Researcher: The surface our nanobody covers is a helix and its neighbouring loops on a rhodanese-like domain-containing protein from Bdellovibrionota.

Target: MSNTMMTLKEFHDSHLKLGKNDVILDVRNPGEYQEAHIANALNIPVTEVGSHADELKKYDHVYIHCKRGGRAKTAFDILSGAGLNNLVCVHDAGMDVWIESGYQVVRG

Starting nanobody: QVQLVESGGGLVQAGGSLRLSCAASGYTSRIDLMGWYRQAPGKERELVAGIFVDVGGTYYADSVKGRFTISRDNAKNTVYLQMNSLKPEDTAVYYCAASNFDDDGGRYWGQGTQVTVSS

This is the structural model for those sequences.
Amino acid sequence: MSNTMMTLKEFHDSHLKLGKNDVILDVRNPGEYQEAHIANALNIPVTEVGSHADELKKYDHVYIHCKRGGRAKTAFDILSGAGLNNLVCVHDAGMDVWIESGYQVVRG
Amino acid sequence: QVQLVESGGGLVQAGGSLRLSCAASGYTSRIDLMGWYRQAPGKERELVAGIFVDVGGTYYADSVKGRFTISRDNAKNTVYLQMNSLKPEDTAVYYCAASNFDDDGGRYWGQGTQVTVSS
Repeated sequence: MSNTMMTLKEFHDSHLKLGKNDVILDVRNPGEYQEAHIANALNIPVTEVGSHADELKKYDHVYIHCKRGGRAKTAFDILSGAGLNNLVCVHDAGMDVWIESGYQVVRG
Repeated sequence: QVQLVESGGGLVQAGGSLRLSCAASGYTSRIDLMGWYRQAPGKERELVAGIFVDVGGTYYADSVKGRFTISRDNAKNTVYLQMNSLKPEDTAVYYCAASNFDDDGGRYWGQGTQVTVSS
């Protein structure tokens, strides 16, 4: 297994077909998440993501996204350095484009 | 614009210590993370250690935990990397990096400082 990158469009096209043991990881702050997030996304802010590395290793794939891609890339680097090899970084955009594109969100 | 100036690299014997410094200047109020990456010949650049400016939390790659310590001088926008118990596999160019989380992954890089650990 190896860590990979994908675009937001690729992620949107595939996100409803993820396996049972895949996780959508939102590394924004809780207020951003509560305003709007992808259904079933797990929220772990980028500042805390390293302390969850052992938990995240257990998934088949961890799809990392944020507001615009920057925090996702940082989380990717942190978790890669912690030895994870199941990471998929949504690197080129995030929830700003997701919402502007009219894609489905959950609130709360 | 942010400028980053590293210092402290050099040649050291295995088991030795070095301390790297990185001073940030310019538009530093937008920095959320400062840290150190390294790149050995033929390898990808990897994050080694970081410090979150606002909350003060730190991160270390598994390969350096217990040996390296990152710290920040809040008044001077300077981060330090204390590297103890150095191994030949720590040999790399070490780059200071600064990130703004709102700036679409914008990263600022120093020019790098060579660390060479001889066996």

Numbering is sequential along each chain, with no antibody scheme. How do the two meet?

Modeller: Every structure and change in binding here is computed, not measured. The binder's framework residues Y37 and L47 and its CDR3 residue R107 meet target D77 on the helix. CDR2 covers target T47 and I78, while CDR3 also reaches target R68, R71 and T74.

Researcher: What does G105->N do in CDR3, where the glycine grazes target G70?

Modeller: It scores level with the start, which remains the current lead. The asparagine finds no lasting partner.

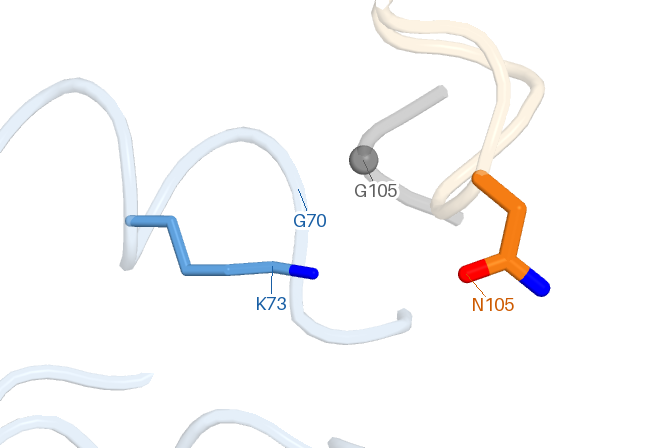
G105->N near target G70 and K73, with the old side chain gray, the new one orange and target residues blue. Throughout, dashed lines are the polar contacts of just the one model drawn; the description keeps to bonds found in a majority of the models.

Researcher: And Y59->W/F101->V/D104->S? In CDR2, Y59 hydrogen-bonds to the target backbone at I78 and A82. In CDR3, F101 rests against target V46, R71 and T74, and D104 against R68.

Modeller: A large predicted loss. The pose shifts, tryptophan lacks the tyrosine's hydrogen bonds, and valine contacts target R68 instead. Serine's new hydrogen bonds apparently cannot compensate, though no single mutation can be blamed.

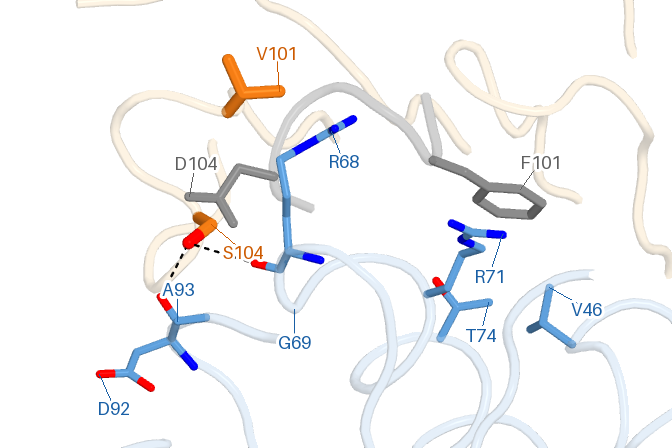
D104->S and F101->V with target V46, R68, R71, T74 and D92.

Researcher: What about L33->G/F52->H/G105->L? L33 in CDR1 brushes target T74, F52 in CDR2 sits against target T47 and I78, and G105 skims target G70.

Modeller: This candidate scores far below the current lead. It has no reliable placement, so contacts cannot tell us why.

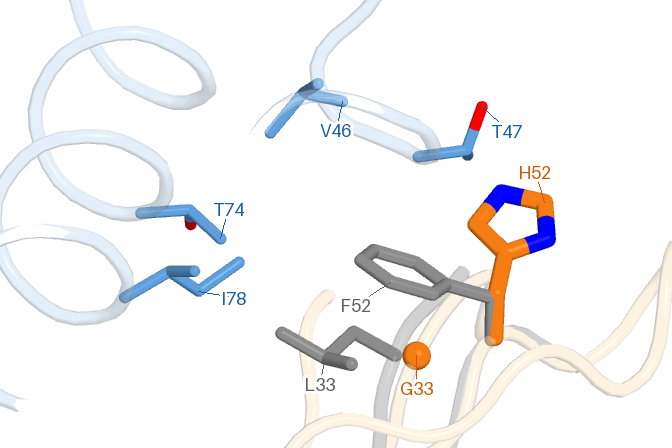
F52->H and L33->G overlaid on the lead's pose, with target T47, T74 and I78.

Researcher: F52->H/Y59->R/D102->R replaces both aromatics on target I78, plus a CDR3 residue whose backbone bonds to target R68. The result?

Modeller: A steep predicted loss, with the binding geometry uncertain. Polar replacements plausibly suit that hydrophobic isoleucine poorly.

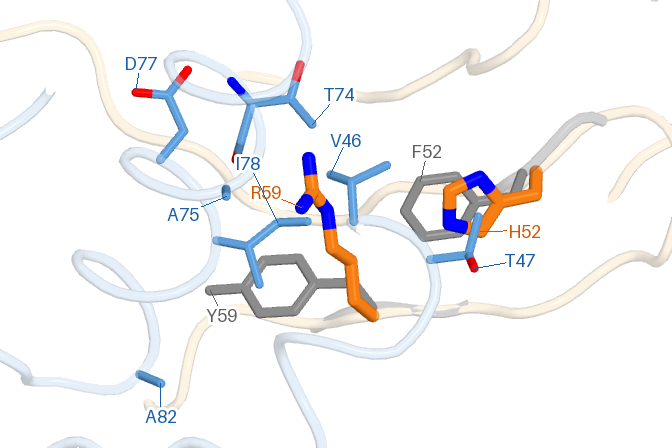
Y59->R and F52->H overlaid on the lead's pose, with target T47, D77 and I78.

Researcher: How does V55->I fare, given that this CDR2 valine touches target T47?

Modeller: It scores about even and is not kept. Isoleucine holds the same contact. Binder F52 gains target V46 while binder Y59 loses its hydrogen bonds, perhaps a balanced trade.

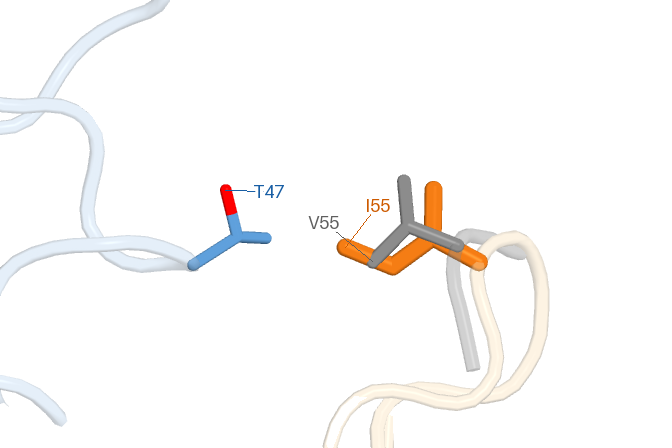
V55->I beside target T47.

Researcher: Suppose F52->S alone removes the ring from target T47 and I78?

Modeller: The predicted loss is large. Serine reaches T47 but not I78, and binder V55 and Y59 also lose contacts. The ring probably both covers hydrophobic surface and positions its CDR2 neighbours.

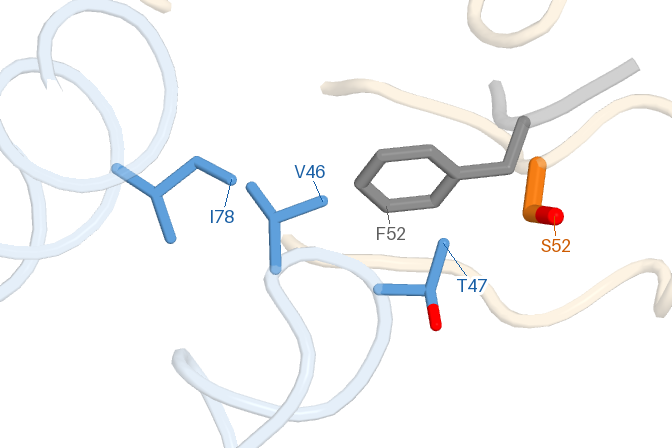
F52->S with target V46, T47 and I78.

Researcher: Take F52->Y/F101->I/D104->T. These positions contact target T47 and I78; V46, R71 and T74; and R68, respectively.

Modeller: That falls far below the current lead. No dependable pose emerges, leaving the cause unresolved.

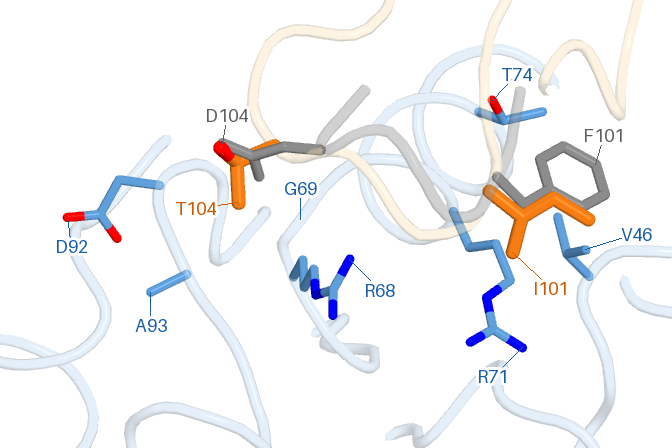
D104->T and F101->I with target V46, R68, R71 and T74.

Researcher: And F52->L/D102->Y/G105->E, changing the ring on target T47 and I78, the backbone partner of target R68, and the glycine by target G70?

Modeller: A predicted loss. Leucine retains only target T47, and neither new CDR3 residue makes steady contact. Binder D104 gains hydrogen bonds, but these may not offset the weakened coverage of target I78.

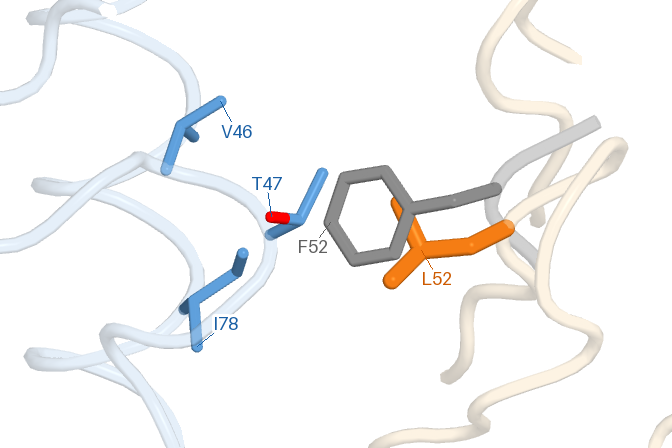
F52->L with target V46, T47 and I78.

Researcher: F52->I/Y59->R/G105->D alters that same glycine and both rings on target I78. What follows?

Modeller: It scores well below the current lead, a large drop, and cannot be placed confidently. Losing both aromatics is a possible cause.

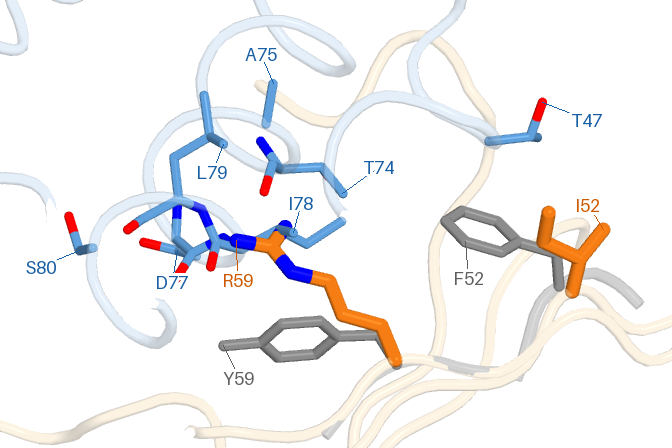
Y59->R and F52->I overlaid on the lead's pose, with target T47, D77 and I78.

Researcher: What of M34->R/G57->K/D103->S, one mutation per CDR, all at positions without steady target contact?

Modeller: A predicted gain makes this the current lead. K57 forms a salt bridge with target E48 and hydrogen-bonds to the backbone of target T47. R34 has no stable partner, and S103 only skims target R68 to G70. Lysine's reach and complementary charge are the likeliest explanation, although its effect is not isolated.

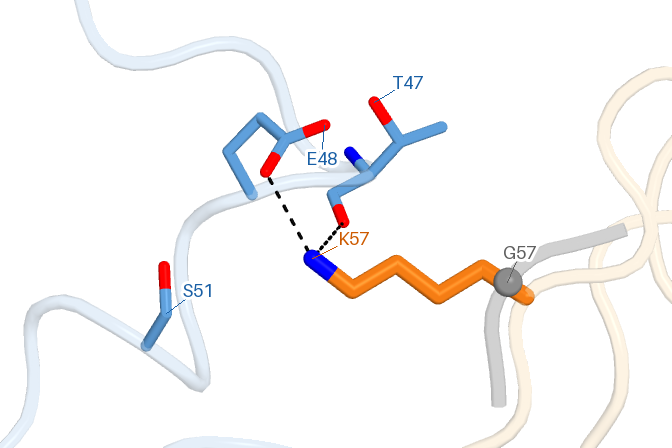
G57->K with target T47, E48 and S51.

Researcher: Binder F52 now contacts target V46, T47 and I78. What does F52->Y do alone?

Modeller: It scores below the new lead. Tyrosine keeps T47 and bonds to the backbone of V46, but loses I78. Accommodating the hydroxyl seems to cost more in packing than the bond returns.

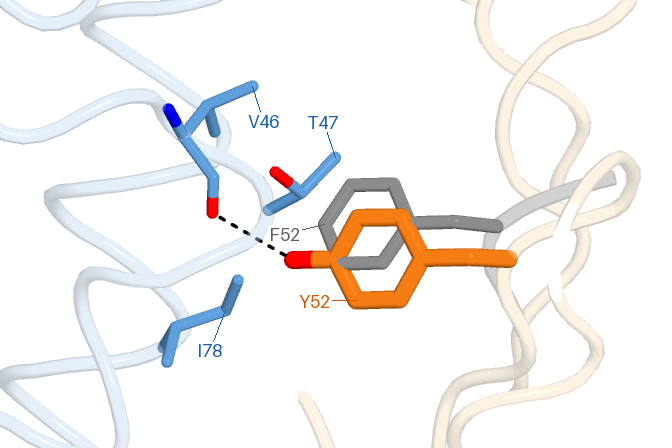
F52->Y with target V46, T47 and I78.

Researcher: Consider F52->V/Y59->N/D102->Y. Both rings lie against target I78, while D102 now only brushes target K67 and R68.

Modeller: The prediction is a heavy loss, without a trustworthy pose. Smaller side chains may leave I78 poorly covered.

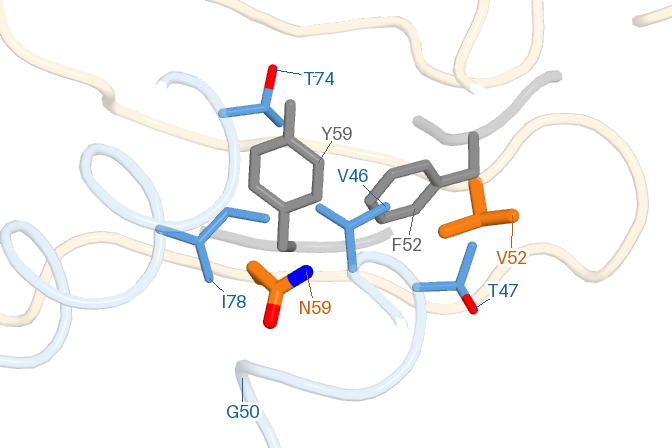
F52->V and Y59->N with target V46, T47 and I78.

Researcher: How about D104->A/G105->N? Both lightly touch target G69, G70 and K73, and D104 also grazes target R68 and H91.

Modeller: This candidate scores above the current lead and replaces it. A104 nestles against target D92, and its backbone bonds to target K73, which N105 merely brushes. Removing a negative charge near D92 may relieve repulsion. G105->N alone was neutral earlier, pointing toward the alanine, though in a different background.

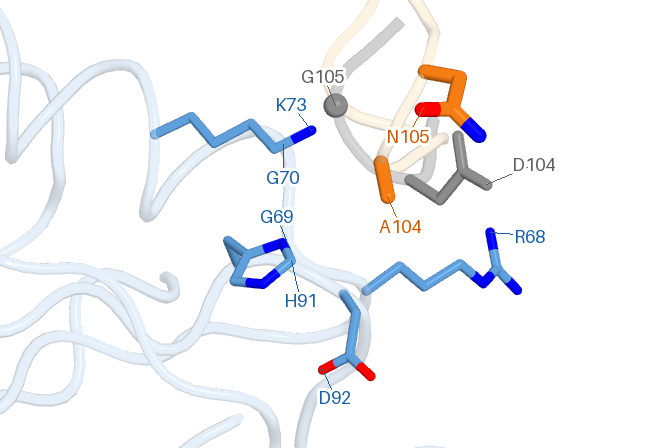
D104->A and G105->N with target G69, G70, K73 and D92.

Researcher: In V55->I/S99->I/F101->L, V55 and the CDR3 residue S99 currently lack steady contacts, while F101 lies on target R71 and T74. How does it compare?

Modeller: It brings a predicted gain, and all three carry forward. L101 keeps both contacts and adds a backbone-to-backbone hydrogen bond with target R71. I55 reaches target T47, I99 grazes target T74, and binder R107 bonds to that threonine too. Leucine may let CDR3 settle closer, but the credit cannot be divided.

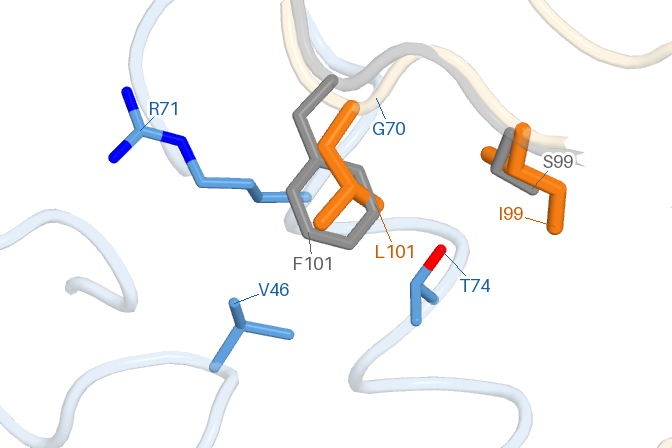
F101->L and S99->I with target V46, G70, R71 and T74.

Researcher: And T28->I/D54->E, in CDR1 and CDR2, where neither residue holds a target contact?

Modeller: The score is essentially unchanged, so the current lead stays. Neither replacement engages the target, which probably explains it.

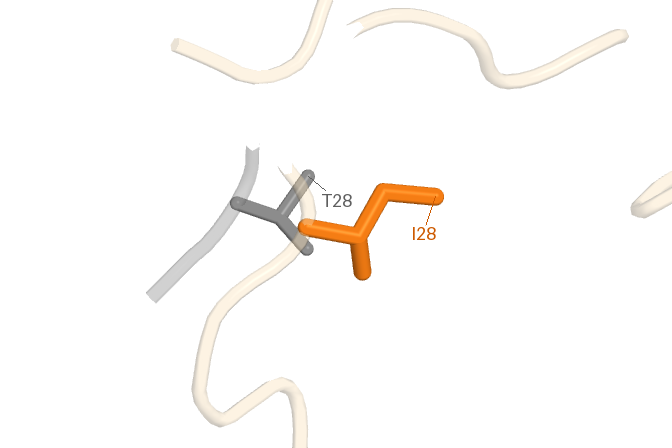
T28->I, with no target residue close enough to draw.

Researcher: D54->E/S103->D pairs that uninvolved CDR2 position with a serine skimming target G70. What happens?

Modeller: It roughly ties with the current lead and is not adopted. E54 remains unengaged, and D103 skims G70 just as serine does, suggesting that neither side chain matters much here.

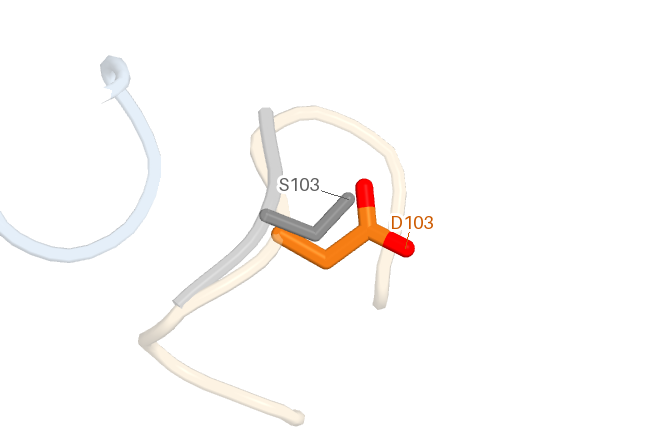
S103->D, with no target residue close enough to draw.

Researcher: What about L33->N, where the CDR1 leucine lightly touches target T74?

Modeller: It scores above the current lead and takes its place. Asparagine touches T74 just as lightly. Binder A104 regains its packing against target D92, while binder D102 loses its backbone bond to target R68. These contacts do not clearly explain the gain.

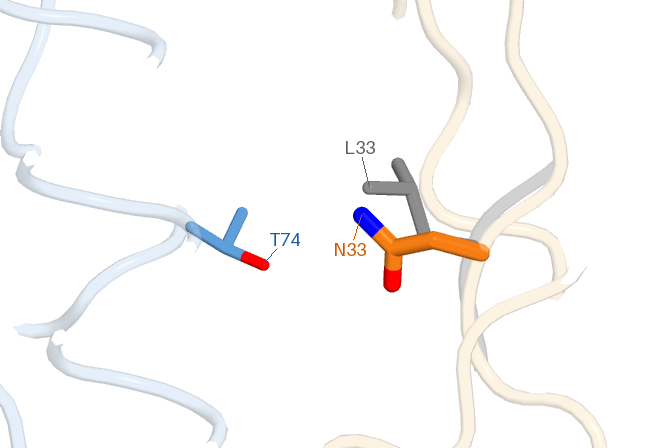
L33->N beside target T74.

Researcher: Which design is best overall?

Modeller: The one carrying L33->N/M34->R/V55->I/G57->K/S99->I/F101->L/D103->S/D104->A/G105->N. It scores far above the start, with a confidently predicted interface.

Final nanobody: QVQLVESGGGLVQAGGSLRLSCAASGYTSRIDNRGWYRQAPGKERELVAGIFVDIGKTYYADSVKGRFTISRDNAKNTVYLQMNSLKPEDTAVYYCAAINLDSANGRYWGQGTQVTVSS

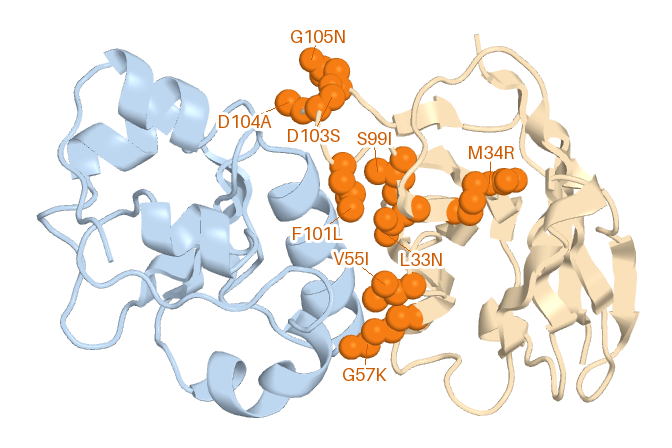
The whole final complex, with the target pale blue, the binder pale orange and side chains that differ from the start as orange spheres.

Researcher: So what does this target want from a binder?

Modeller: The predictions favor phenylalanine at binder position 52, covering target V46, T47 and I78, with binder Y59 also on I78. They favor lysine at 57 facing target E48, leucine at 101 against target R71 and T74, and small, uncharged alanine at 104 beside target D92, although each arrived with other mutations. At binder position 33, asparagine is preferred to leucine for unclear reasons.

Binder Y37, L47 and R107 hold target D77 through hydrogen bonding, packing and a salt bridge, and binder D62 bonds to target G81 through its backbone, but none of these was varied. Binder D102 ends up paired with target R68, which suggests keeping it acidic.

The predictions argue most against replacing binder F52: serine and even tyrosine lose on their own, as does every combination that changes it. Replacing binder Y59 or putting valine or isoleucine at 101 also looks risky, though that evidence comes only from combined mutations.